# Design review: an antibody Fv against a Coriobacteriia response regulator

Target, a response regulator transcription factor from Coriobacteriia (possibly a single domain): RHGGGDDEAQAHALDQQCARLAQEYALTEREGEVFRLLARGRNVPFIEEELIISRNTIKTHIKHIYQKMDLHSQQELIDLAETY

Starting Fv: VH: QVQLVESGGGVVQPGRSLRLSCAASGFTDRHNYMHWVRQTTGKGLEWVAIISYYGGHTYYADSVKGRLTISRDNSKNTLYLQMNSLRVEDTALYYCAREENEEDDGLDGIAIWGQGTMVTVSS VL: DIQMTQSPSTLSASVGDRVTITCRASQSVFDFLAWYQQKPGKAPNLLIYKADSLFSGVPSRFSGSGSGTEFTLTISSLQPDDFATYYCQQNFDSSTFGQGTRVEIK

Predicted complex (target, then binder):
């Protein structure tokens, strides 16, 4: 989006942090994929298109992610991923 | 400027069928969810159904499952609600509605509404 | 279906008042909550989505808060244009609207 090199480095660091969190909280592989996109601020329509899964399937994954990590909103998820 | 215009409402007897149509204009986004929402006169809103752009994913309120069917024909830019086995409690103003999907906004709400078409089910 | 209960059902207020409307869900809907305004004879207008995000073009005196099972719509300083009926809507599991809150001039 802004500055290609800086964006790539930030994306790589966030991906590493998301992978560590997914392992720490025992997310499934699919939950980890949804989690990473949520941490980047992506919405349900984007995730549906990117992962080719239905709206309801995504919301089921979100439910399980939030339950496993004791989160209540996407902003809490983003805050956790950025501060971890 | 997306516009939604519903039609097909009317007065019908219980047990009969009716098909509502919603003509859409100004659509440029293929990944829009569309809804039917109904409202009893002077009363609250009740969500009825949602459909994905390609029609592969449909979901219904419990009160209408098995009786009402949402569908769309993208070549005609038209949303439909097939209403079978109508009951008196189905009497309502029926809105056609569209979610606005902006990639970065995370919008999960109904931004665009038609004016509604009235369905009255009475003997 | 998840039940959505608004309170109060009717609220009388004066221009300039701070108005709060609450919405309670029968089970957690996380942040999948929207607020709408509706005036007589008109379709609803989206105000707030994702519990606390202001929809484009909506005045900043409107704000939303909450997550899980309890949500609040706040109008910081009521204006003449704000006398209307307000609805919450959960979008987590299918969808369900609250029964509405009518805000009347005092």
């Amino acid at each position: 989006r802004h500055g290609g090199g800086d964006d790539e480095a930030q994306a790589h660091a966030l991906d590493q942090q998301c992978a560590r969190l997914a392992q720490e909280y025992a997310l499934t592989e699919r939950e980890g994929e949804v989690f990473r996109l949520l941490a980047r601020g992506r919405n349900v329509p984007f995730i549906e298109e990117e992962l080719i899964i239905s709206r309801n399937t995504i919301k089921t994954h979100i439910k399980h992610i939030y339950q496993k990590m004791d989160l209540h909103s996407q902003q809490e998820l983003i805050d956790l991923a950025e501060t971890y | 400027q997306v516009q939604l215009v519903e039609s097909g409402g009317g007065v019908v007897q219980p047990g009969r069928s009716l098909r509502l149509s919603c003509a859409a204009s100004g659509f440029t986004d293929r990944h829009n969810y569309m809804h039917w929402v109904r409202q009893t006169t002077g009363k609250g809103l009740e969500w009825v159904a949602i459909i994905s752009y390609y029609g592969g994913h449909t979901y219904y309120a419990d009160s209408v499952k098995g009786r009402l069917t949402i569908s769309r024909d993208n070549s005609k830019n038209t949303l439909y609600l097939q209403m079978n086995s109508l009951r008196v409690e189905d009497t309502a103003l029926y809105y056609c509605a569209r979610e606005e999907n902006e990639e970065d906004d995370g919008l999960d709400g109904i931004a665009i509404w038609g004016q509604g078409t009235m369905v009255t089910v009475s003997s | 279906d998840i039940q959505m209960t608004q309170s109060p059902s009717t609220l009388s207020a004066s221009v300039g008042d701070r108005v709060t409307i609450t919405c309670r869900a029968s089970q957690s809907v996380f942040d999948f909550l929207a607020w709408y305004q509706q005036k007589p004879g008109k379709a609803p207008n989206l105000l707030i989505y994702k519990a606390d995000s202001l929809f484009s073009g909506v005045p900043s005196r409107f704000s939303g808060s909450g997550s899980g099972t309890e949500f609040t719509l706040t109008i910081s300083s009521l204006q003449p244009d704000d006398f209307a009926t307000y609805y919450c809507q959960q979008n987590f599991d299918s969808s369900t609207f609250g029964q509405g809150t009518r805000v009347e001039i005092k």

The site is largely helical. The heavy chain meets target Glu48, Glu49 and Ser54 to Asn56. The light chain covers target Val44, the helix face from Lys59 to Tyr66, and His72 to Gln74.

All structures here are computed, and every binding outcome is inferred from them rather than measured. Numbering is sequential along each chain, and each trial modifies the parent sequence, the best design so far.

## Trial 1: heavy I50H

Heavy Ile50 in CDR-H2, which only grazes target Arg55, becomes histidine. Predicted affinity is essentially unchanged, and the parent sequence stays. Histidine finds no steady partner, so little seems gained or lost.

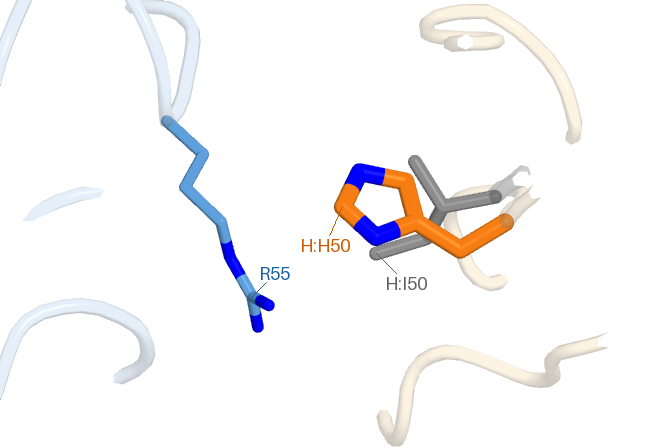
Heavy I50H beside target Arg55, with the old side chain gray, the new one orange and the target blue. These views use one predicted model apiece and draw its polar contacts as dashes; the discussion ignores those that don't recur across predictions.

## Trial 2: heavy I50D

The same isoleucine near target Arg55 becomes aspartate. Predicted affinity is higher, and the mutation is kept.

Heavy Asp50 forms a salt bridge with target Arg55, while heavy Glu99 loses its own. Heavy His57 and Tyr59 gain hydrogen bonds to target Glu48. The new charge pairing and the rearrangement around it probably account for the gain.

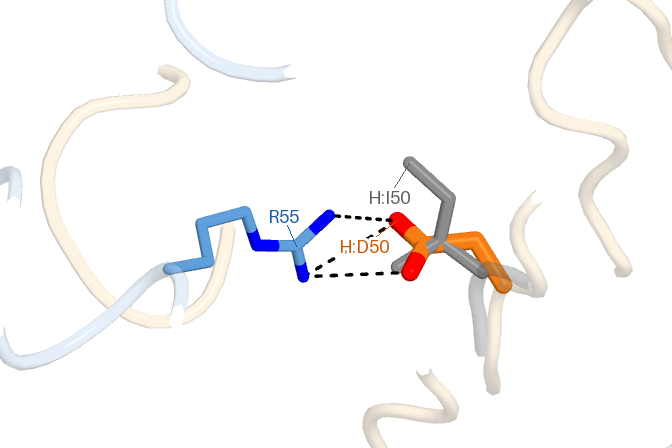
Heavy I50D and target Arg55, with the old binder laid onto the new pose.

## Trial 3: light F30L

Leucine replaces light Phe30, a CDR-L1 residue lying against target Lys63, Tyr66 and His72. The variant has lower predicted affinity and is dropped. Leucine reaches target Ile62 but loses His72, suggesting that a flat ring spans this patch better than a shorter, branched side chain.

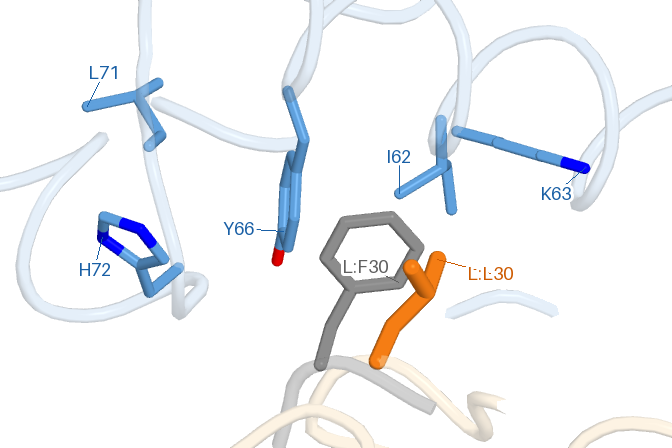
Light F30L among target Ile62, Lys63, Tyr66 and His72.

## Trial 4: heavy D108E / light F30Y

Heavy Asp108 in CDR-H3, marginally in contact with target Asn43, becomes glutamate. Light Phe30, against target Lys63, Tyr66 and His72, becomes tyrosine. Together they give higher predicted affinity, and both enter the parent sequence.

Light Tyr30 keeps the same partners. Heavy Glu108, one methylene longer than aspartate, lies along target Asn43, Val44 and Pro45 and hydrogen-bonds to the Val44 backbone. That reach may help, though this trial cannot separate the mutations.

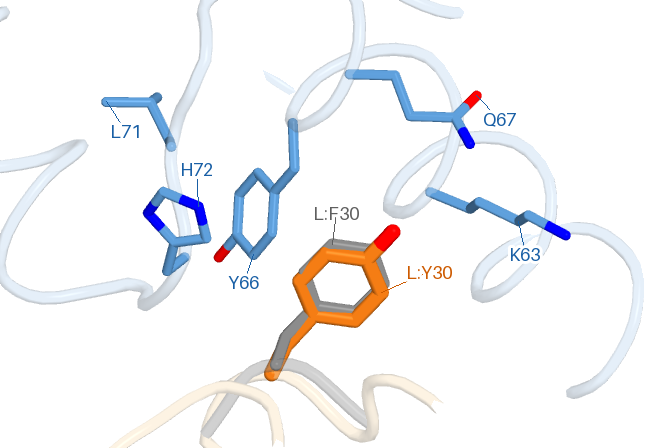
Light F30Y with target Lys63, Tyr66 and His72.

## Trial 5: heavy L107Y / light F32W

Tyrosine replaces heavy Leu107, which brushes target Asn43, and tryptophan replaces light Phe32, which sits against target Val44, Lys59 and Ile62. Predicted affinity is far lower, so neither is kept.

Heavy Tyr107 has no stable contact, light Trp32 loses target Lys59, and heavy Glu108 comes away from target Pro45. Extra bulk at either position could be disturbing the fit.

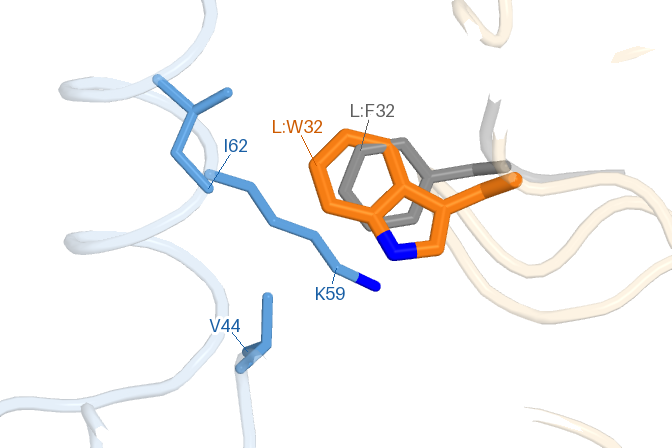
Light F32W with target Val44, Lys59 and Ile62.

## Trial 6: heavy H31D

Heavy His31 in CDR-H1 rests against target Glu49 and is changed to aspartate. The result is higher predicted affinity and a new parent sequence.

Aspartate itself makes no steady contact. Heavy Asn32 now meets target Pro45, and heavy Tyr59 shifts its packing from target Asn56 to Glu48, but other contacts disappear. These exchanges do not clearly explain the gain.

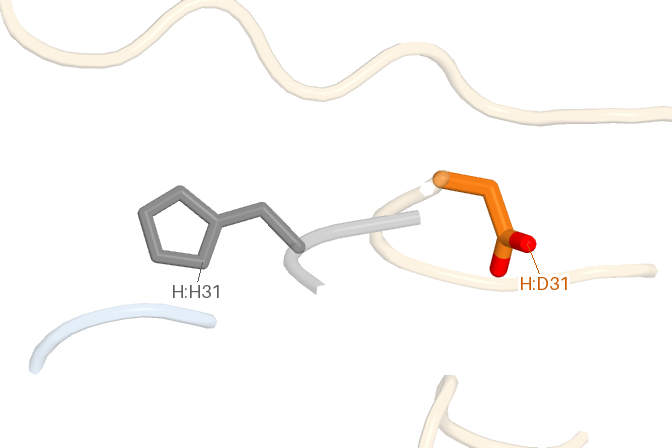
Heavy H31D, with the old binder laid onto the new pose and no target residue near enough to draw.

## Trial 7: heavy Y33T/D50I/G106S/L107I

Heavy Tyr33, which touches target Pro45 and hydrogen-bonds to Glu48, becomes threonine. Heavy Asp50, paired with target Arg55, reverts to isoleucine. Heavy Gly106 and Leu107, both skimming target Asn43, become serine and isoleucine. Predicted affinity comes out higher, and all four carry forward.

Heavy Thr33 hydrogen-bonds to target Arg55. Heavy Ser106 lies against target Pro45 and bonds through its backbone to target Asn43. Both isoleucines make only glancing contact. No single mutation can take the credit, but the Asp50 salt bridge is dispensable here, perhaps because Arg55 has other partners.

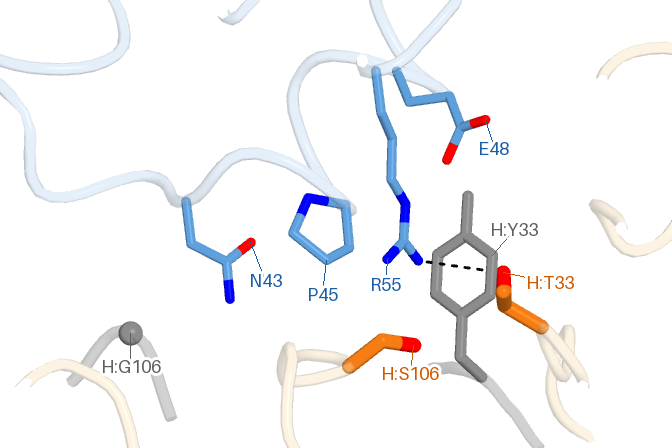
Heavy Y33T/G106S with target Asn43, Pro45, Glu48 and Arg55.

## Trial 8: heavy Y59W

Tryptophan replaces heavy Tyr59 in CDR-H2, which hydrogen-bonds to target Ser54 and leans on Asn56. With predicted affinity about level, the parent sequence stands. Tryptophan keeps the packing without the hydrogen bond, implying that the bond contributes little.

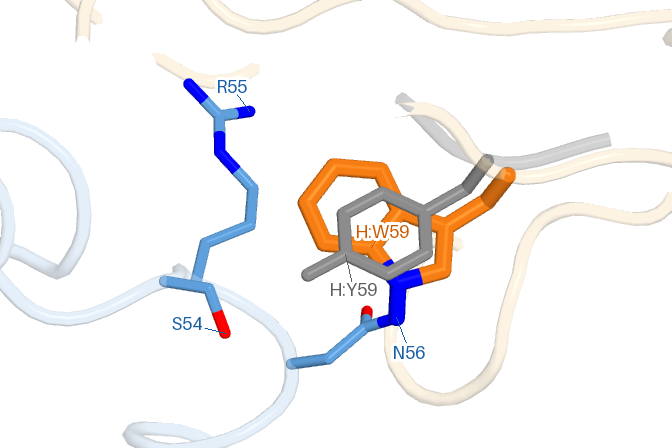
Heavy Y59W with target Ser54, Arg55 and Asn56.

## Trial 9: heavy E99D/S106D / light Y30F/D31E

Aspartate replaces both heavy Glu99, salt-bridged to target Arg55, and heavy Ser106, beside target Asn43 and Pro45. Light Tyr30, on target Tyr66 and His72, returns to phenylalanine. Light Asp31, which touches target Ser73 and hydrogen-bonds to the Gln74 backbone, becomes glutamate. This set has far lower predicted affinity and is discarded.

The complex cannot be modelled reliably, so new contacts are unknown. Altered reach of the acids, or added charge in an already acidic CDR-H3, might be responsible.

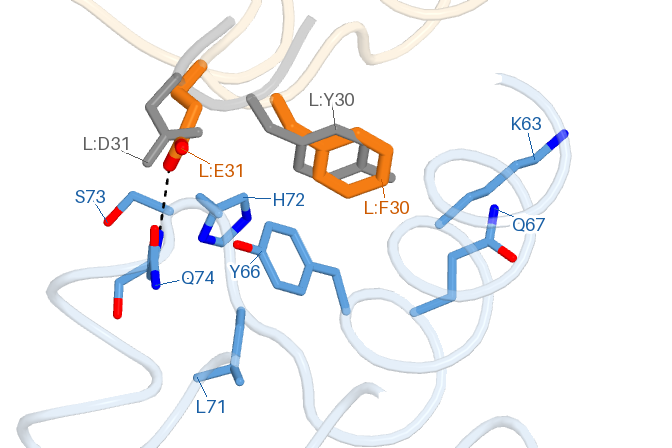
Light Y30F/D31E with target Tyr66, His72, Ser73 and Gln74.

## Trial 10: light Y30L

Light Tyr30, against target Tyr66 and His72, becomes leucine. Predicted affinity is much lower, and tyrosine stays.

As in trial 3, leucine contacts target Ile62, Lys63 and Tyr66 but not His72. Light Asp31 also loses target Ser73 and Gln74, and light Phe32 loses target Ile62. The ring probably helps position the surrounding CDR-L1 loop.

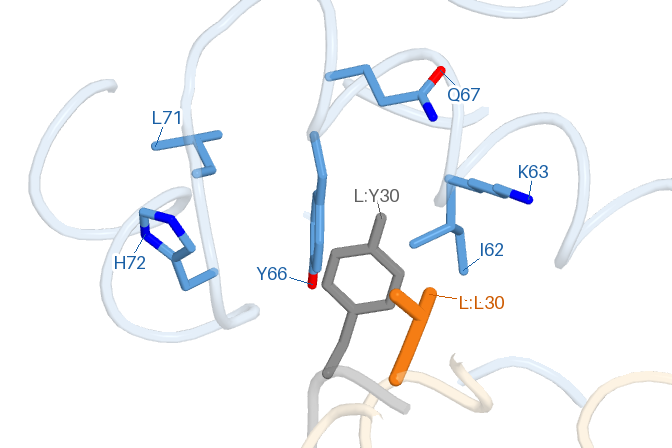
Light Y30L among target Ile62, Lys63, Tyr66 and His72.

## Trial 11: heavy D105S

Serine replaces heavy Asp105, the salt-bridge partner of target Arg42. Predicted affinity hardly moves, and the mutation is not adopted. Serine hydrogen-bonds to target Asn43 and touches Phe46, while heavy Asp104 takes over the salt bridge, which likely offsets the loss.

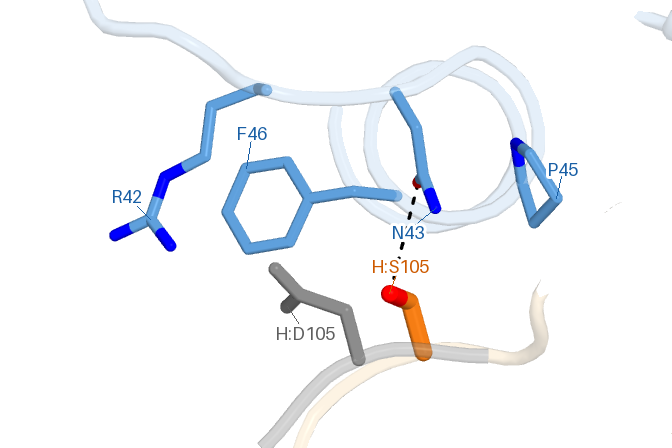
Heavy D105S with target Arg42, Asn43, Pro45 and Phe46.

## Trial 12: heavy D105I/E108F / light N91W/F92I

Heavy Asp105, paired with target Arg42, becomes isoleucine. Heavy Glu108, which now bridges target Arg55 and Lys59 while lying on Val44 and Pro45, becomes phenylalanine. In CDR-L3, tryptophan replaces light Asn91, whose backbone bonds to target Lys59, and isoleucine replaces light Phe92, against target Lys59 and Lys63. Far lower predicted affinity leaves the parent sequence in place.

No dependable binding geometry emerges. Removing acids that face basic residues is a plausible cause, although the light mutations may also contribute.

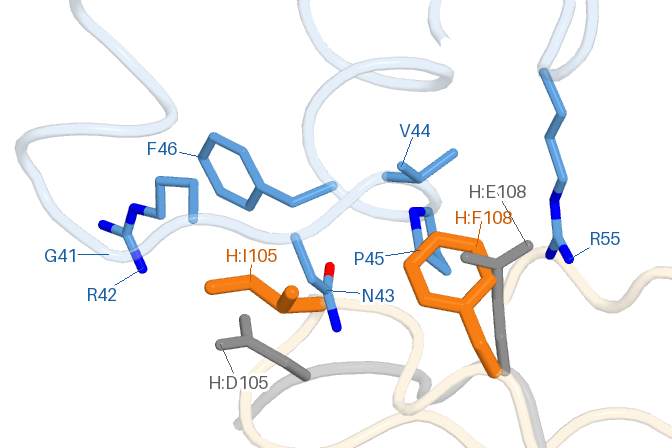
Heavy D105I/E108F laid onto the earlier design's pose, near target Arg42, Val44, Pro45 and Arg55.

## Trial 13: heavy E108D

Heavy Glu108 is shortened to aspartate at its position by target Val44, Pro45, Arg55 and Lys59. Predicted affinity is far lower, so glutamate remains.

Aspartate only brushes target Asn43 and Pro45 and forms neither salt bridge. Since the charge is the same, reach appears decisive, which supports a role for D108E in trial 4.

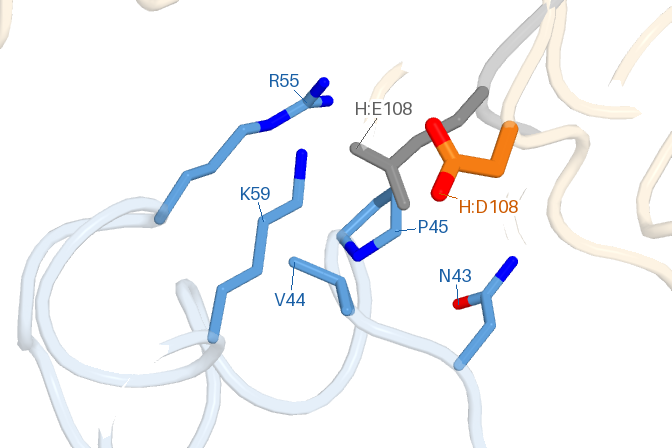
Heavy E108D with target Asn43, Val44, Pro45, Arg55 and Lys59.

## Trial 14: heavy Y59S / light D31Y/K50V/F92Y

Heavy Tyr59, at target Ser54 and Asn56, becomes serine. Light Asp31 and Lys50, both hydrogen-bonded to target Gln74, become tyrosine and valine. Light Phe92, on target Lys59 and Lys63, becomes tyrosine. The combination gives much lower predicted affinity and is set aside.

Its placement on the target is too uncertain to assign contacts. Replacing both partners of target Gln74 may matter, but no mutation is isolated.

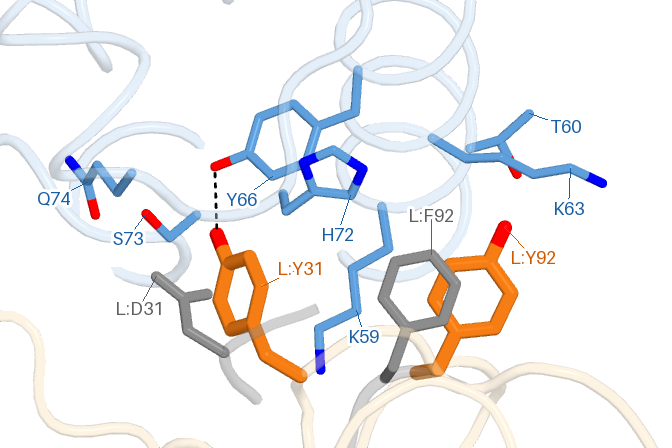
Light D31Y/F92Y with target Lys59, Lys63, Ser73 and Gln74.

## Trial 15: heavy E108W

Tryptophan replaces heavy Glu108, which touches target Val44 and Pro45 and pairs with Arg55 and Lys59. Predicted affinity is far lower, and the parent sequence is retained.

The ring reaches target Val44, Arg55 and Lys59, but the binder shifts and heavy Thr33 loses Arg55. New contacts, including heavy Tyr54 with target Glu49, do not compensate. Read with trial 13, this suggests that the position needs both length and negative charge.

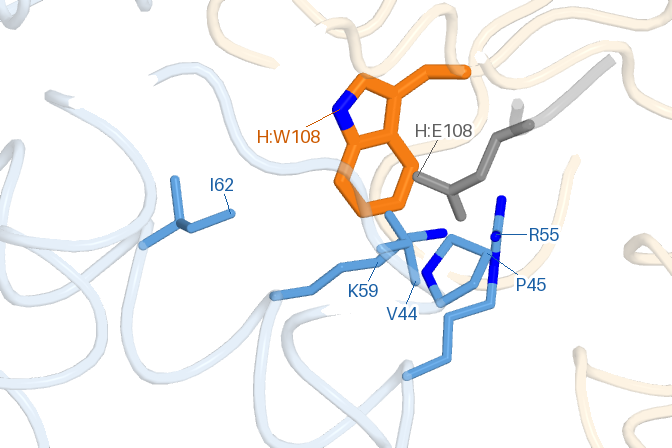
Heavy E108W with target Val44, Pro45, Arg55 and Lys59.

## Trial 16: heavy Y59L

Heavy Tyr59, in contact with target Ser54 and Asn56, becomes leucine. Predicted affinity is comparable, and tyrosine is kept. Leucine holds no steady contact, so, consistent with Y59W, this position appears to contribute little.

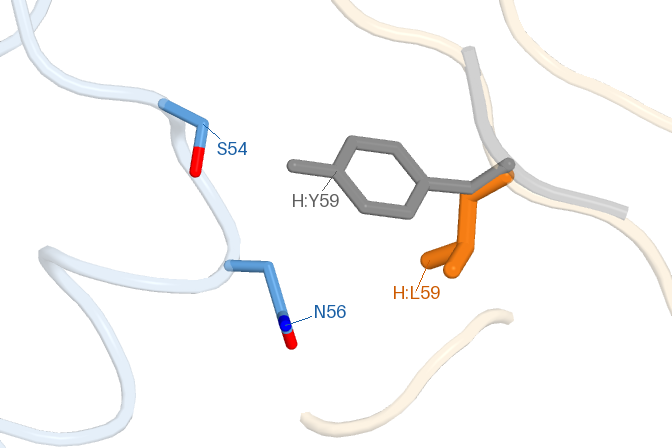
Heavy Y59L with target Ser54 and Asn56.

## Final design: heavy H31D/Y33T/G106S/L107I/D108E / light F30Y

The best design comes from trial 7, and its predicted affinity is far higher than that of the starting Fv.

Final Fv: VH: QVQLVESGGGVVQPGRSLRLSCAASGFTDRDNTMHWVRQTTGKGLEWVAIISYYGGHTYYADSVKGRLTISRDNSKNTLYLQMNSLRVEDTALYYCAREENEEDDSIEGIAIWGQGTMVTVSS VL: DIQMTQSPSTLSASVGDRVTITCRASQSVYDFLAWYQQKPGKAPNLLIYKADSLFSGVPSRFSGSGSGTEFTLTISSLQPDDFATYYCQQNFDSSTFGQGTRVEIK

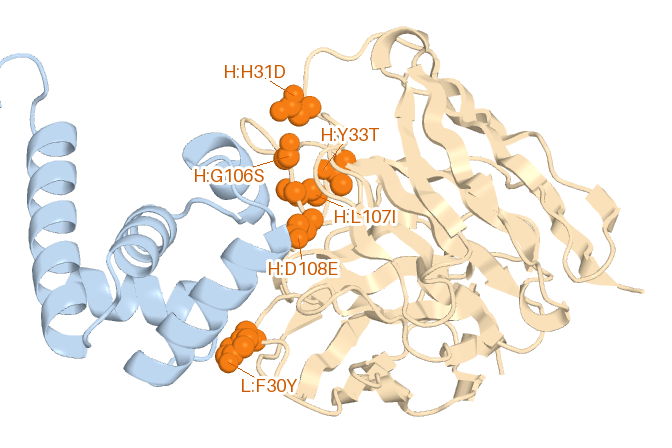
The final complex, with the target pale blue, the binder pale orange and side chains that differ from the start as orange spheres.

## What this target wants

The predictions favor two anchors. One is glutamate at heavy 108, long enough to pair with target Arg55 and Lys59. The other is an aromatic ring at light 30, spanning target Tyr66 and His72; tyrosine and phenylalanine are never compared in isolation.

In the confidently modelled final interface, heavy Thr33 and Glu99 add polar contacts to target Arg55. Light Phe32 and Phe92 pack around target Lys59, and light Asp31 and Lys50 hydrogen-bond to target Gln74. These positions are only mutated in groups, so their individual importance is uncertain.

Heavy 59 tolerates tryptophan or leucine, and heavy 105 tolerates serine. Aspartate is favored over histidine at heavy 31 for unclear reasons, despite the nearby like charge of target Glu49.

The predictions argue against shortening heavy Glu108 or making it aromatic, placing leucine at light 30, and enlarging heavy 107 and light 32 together.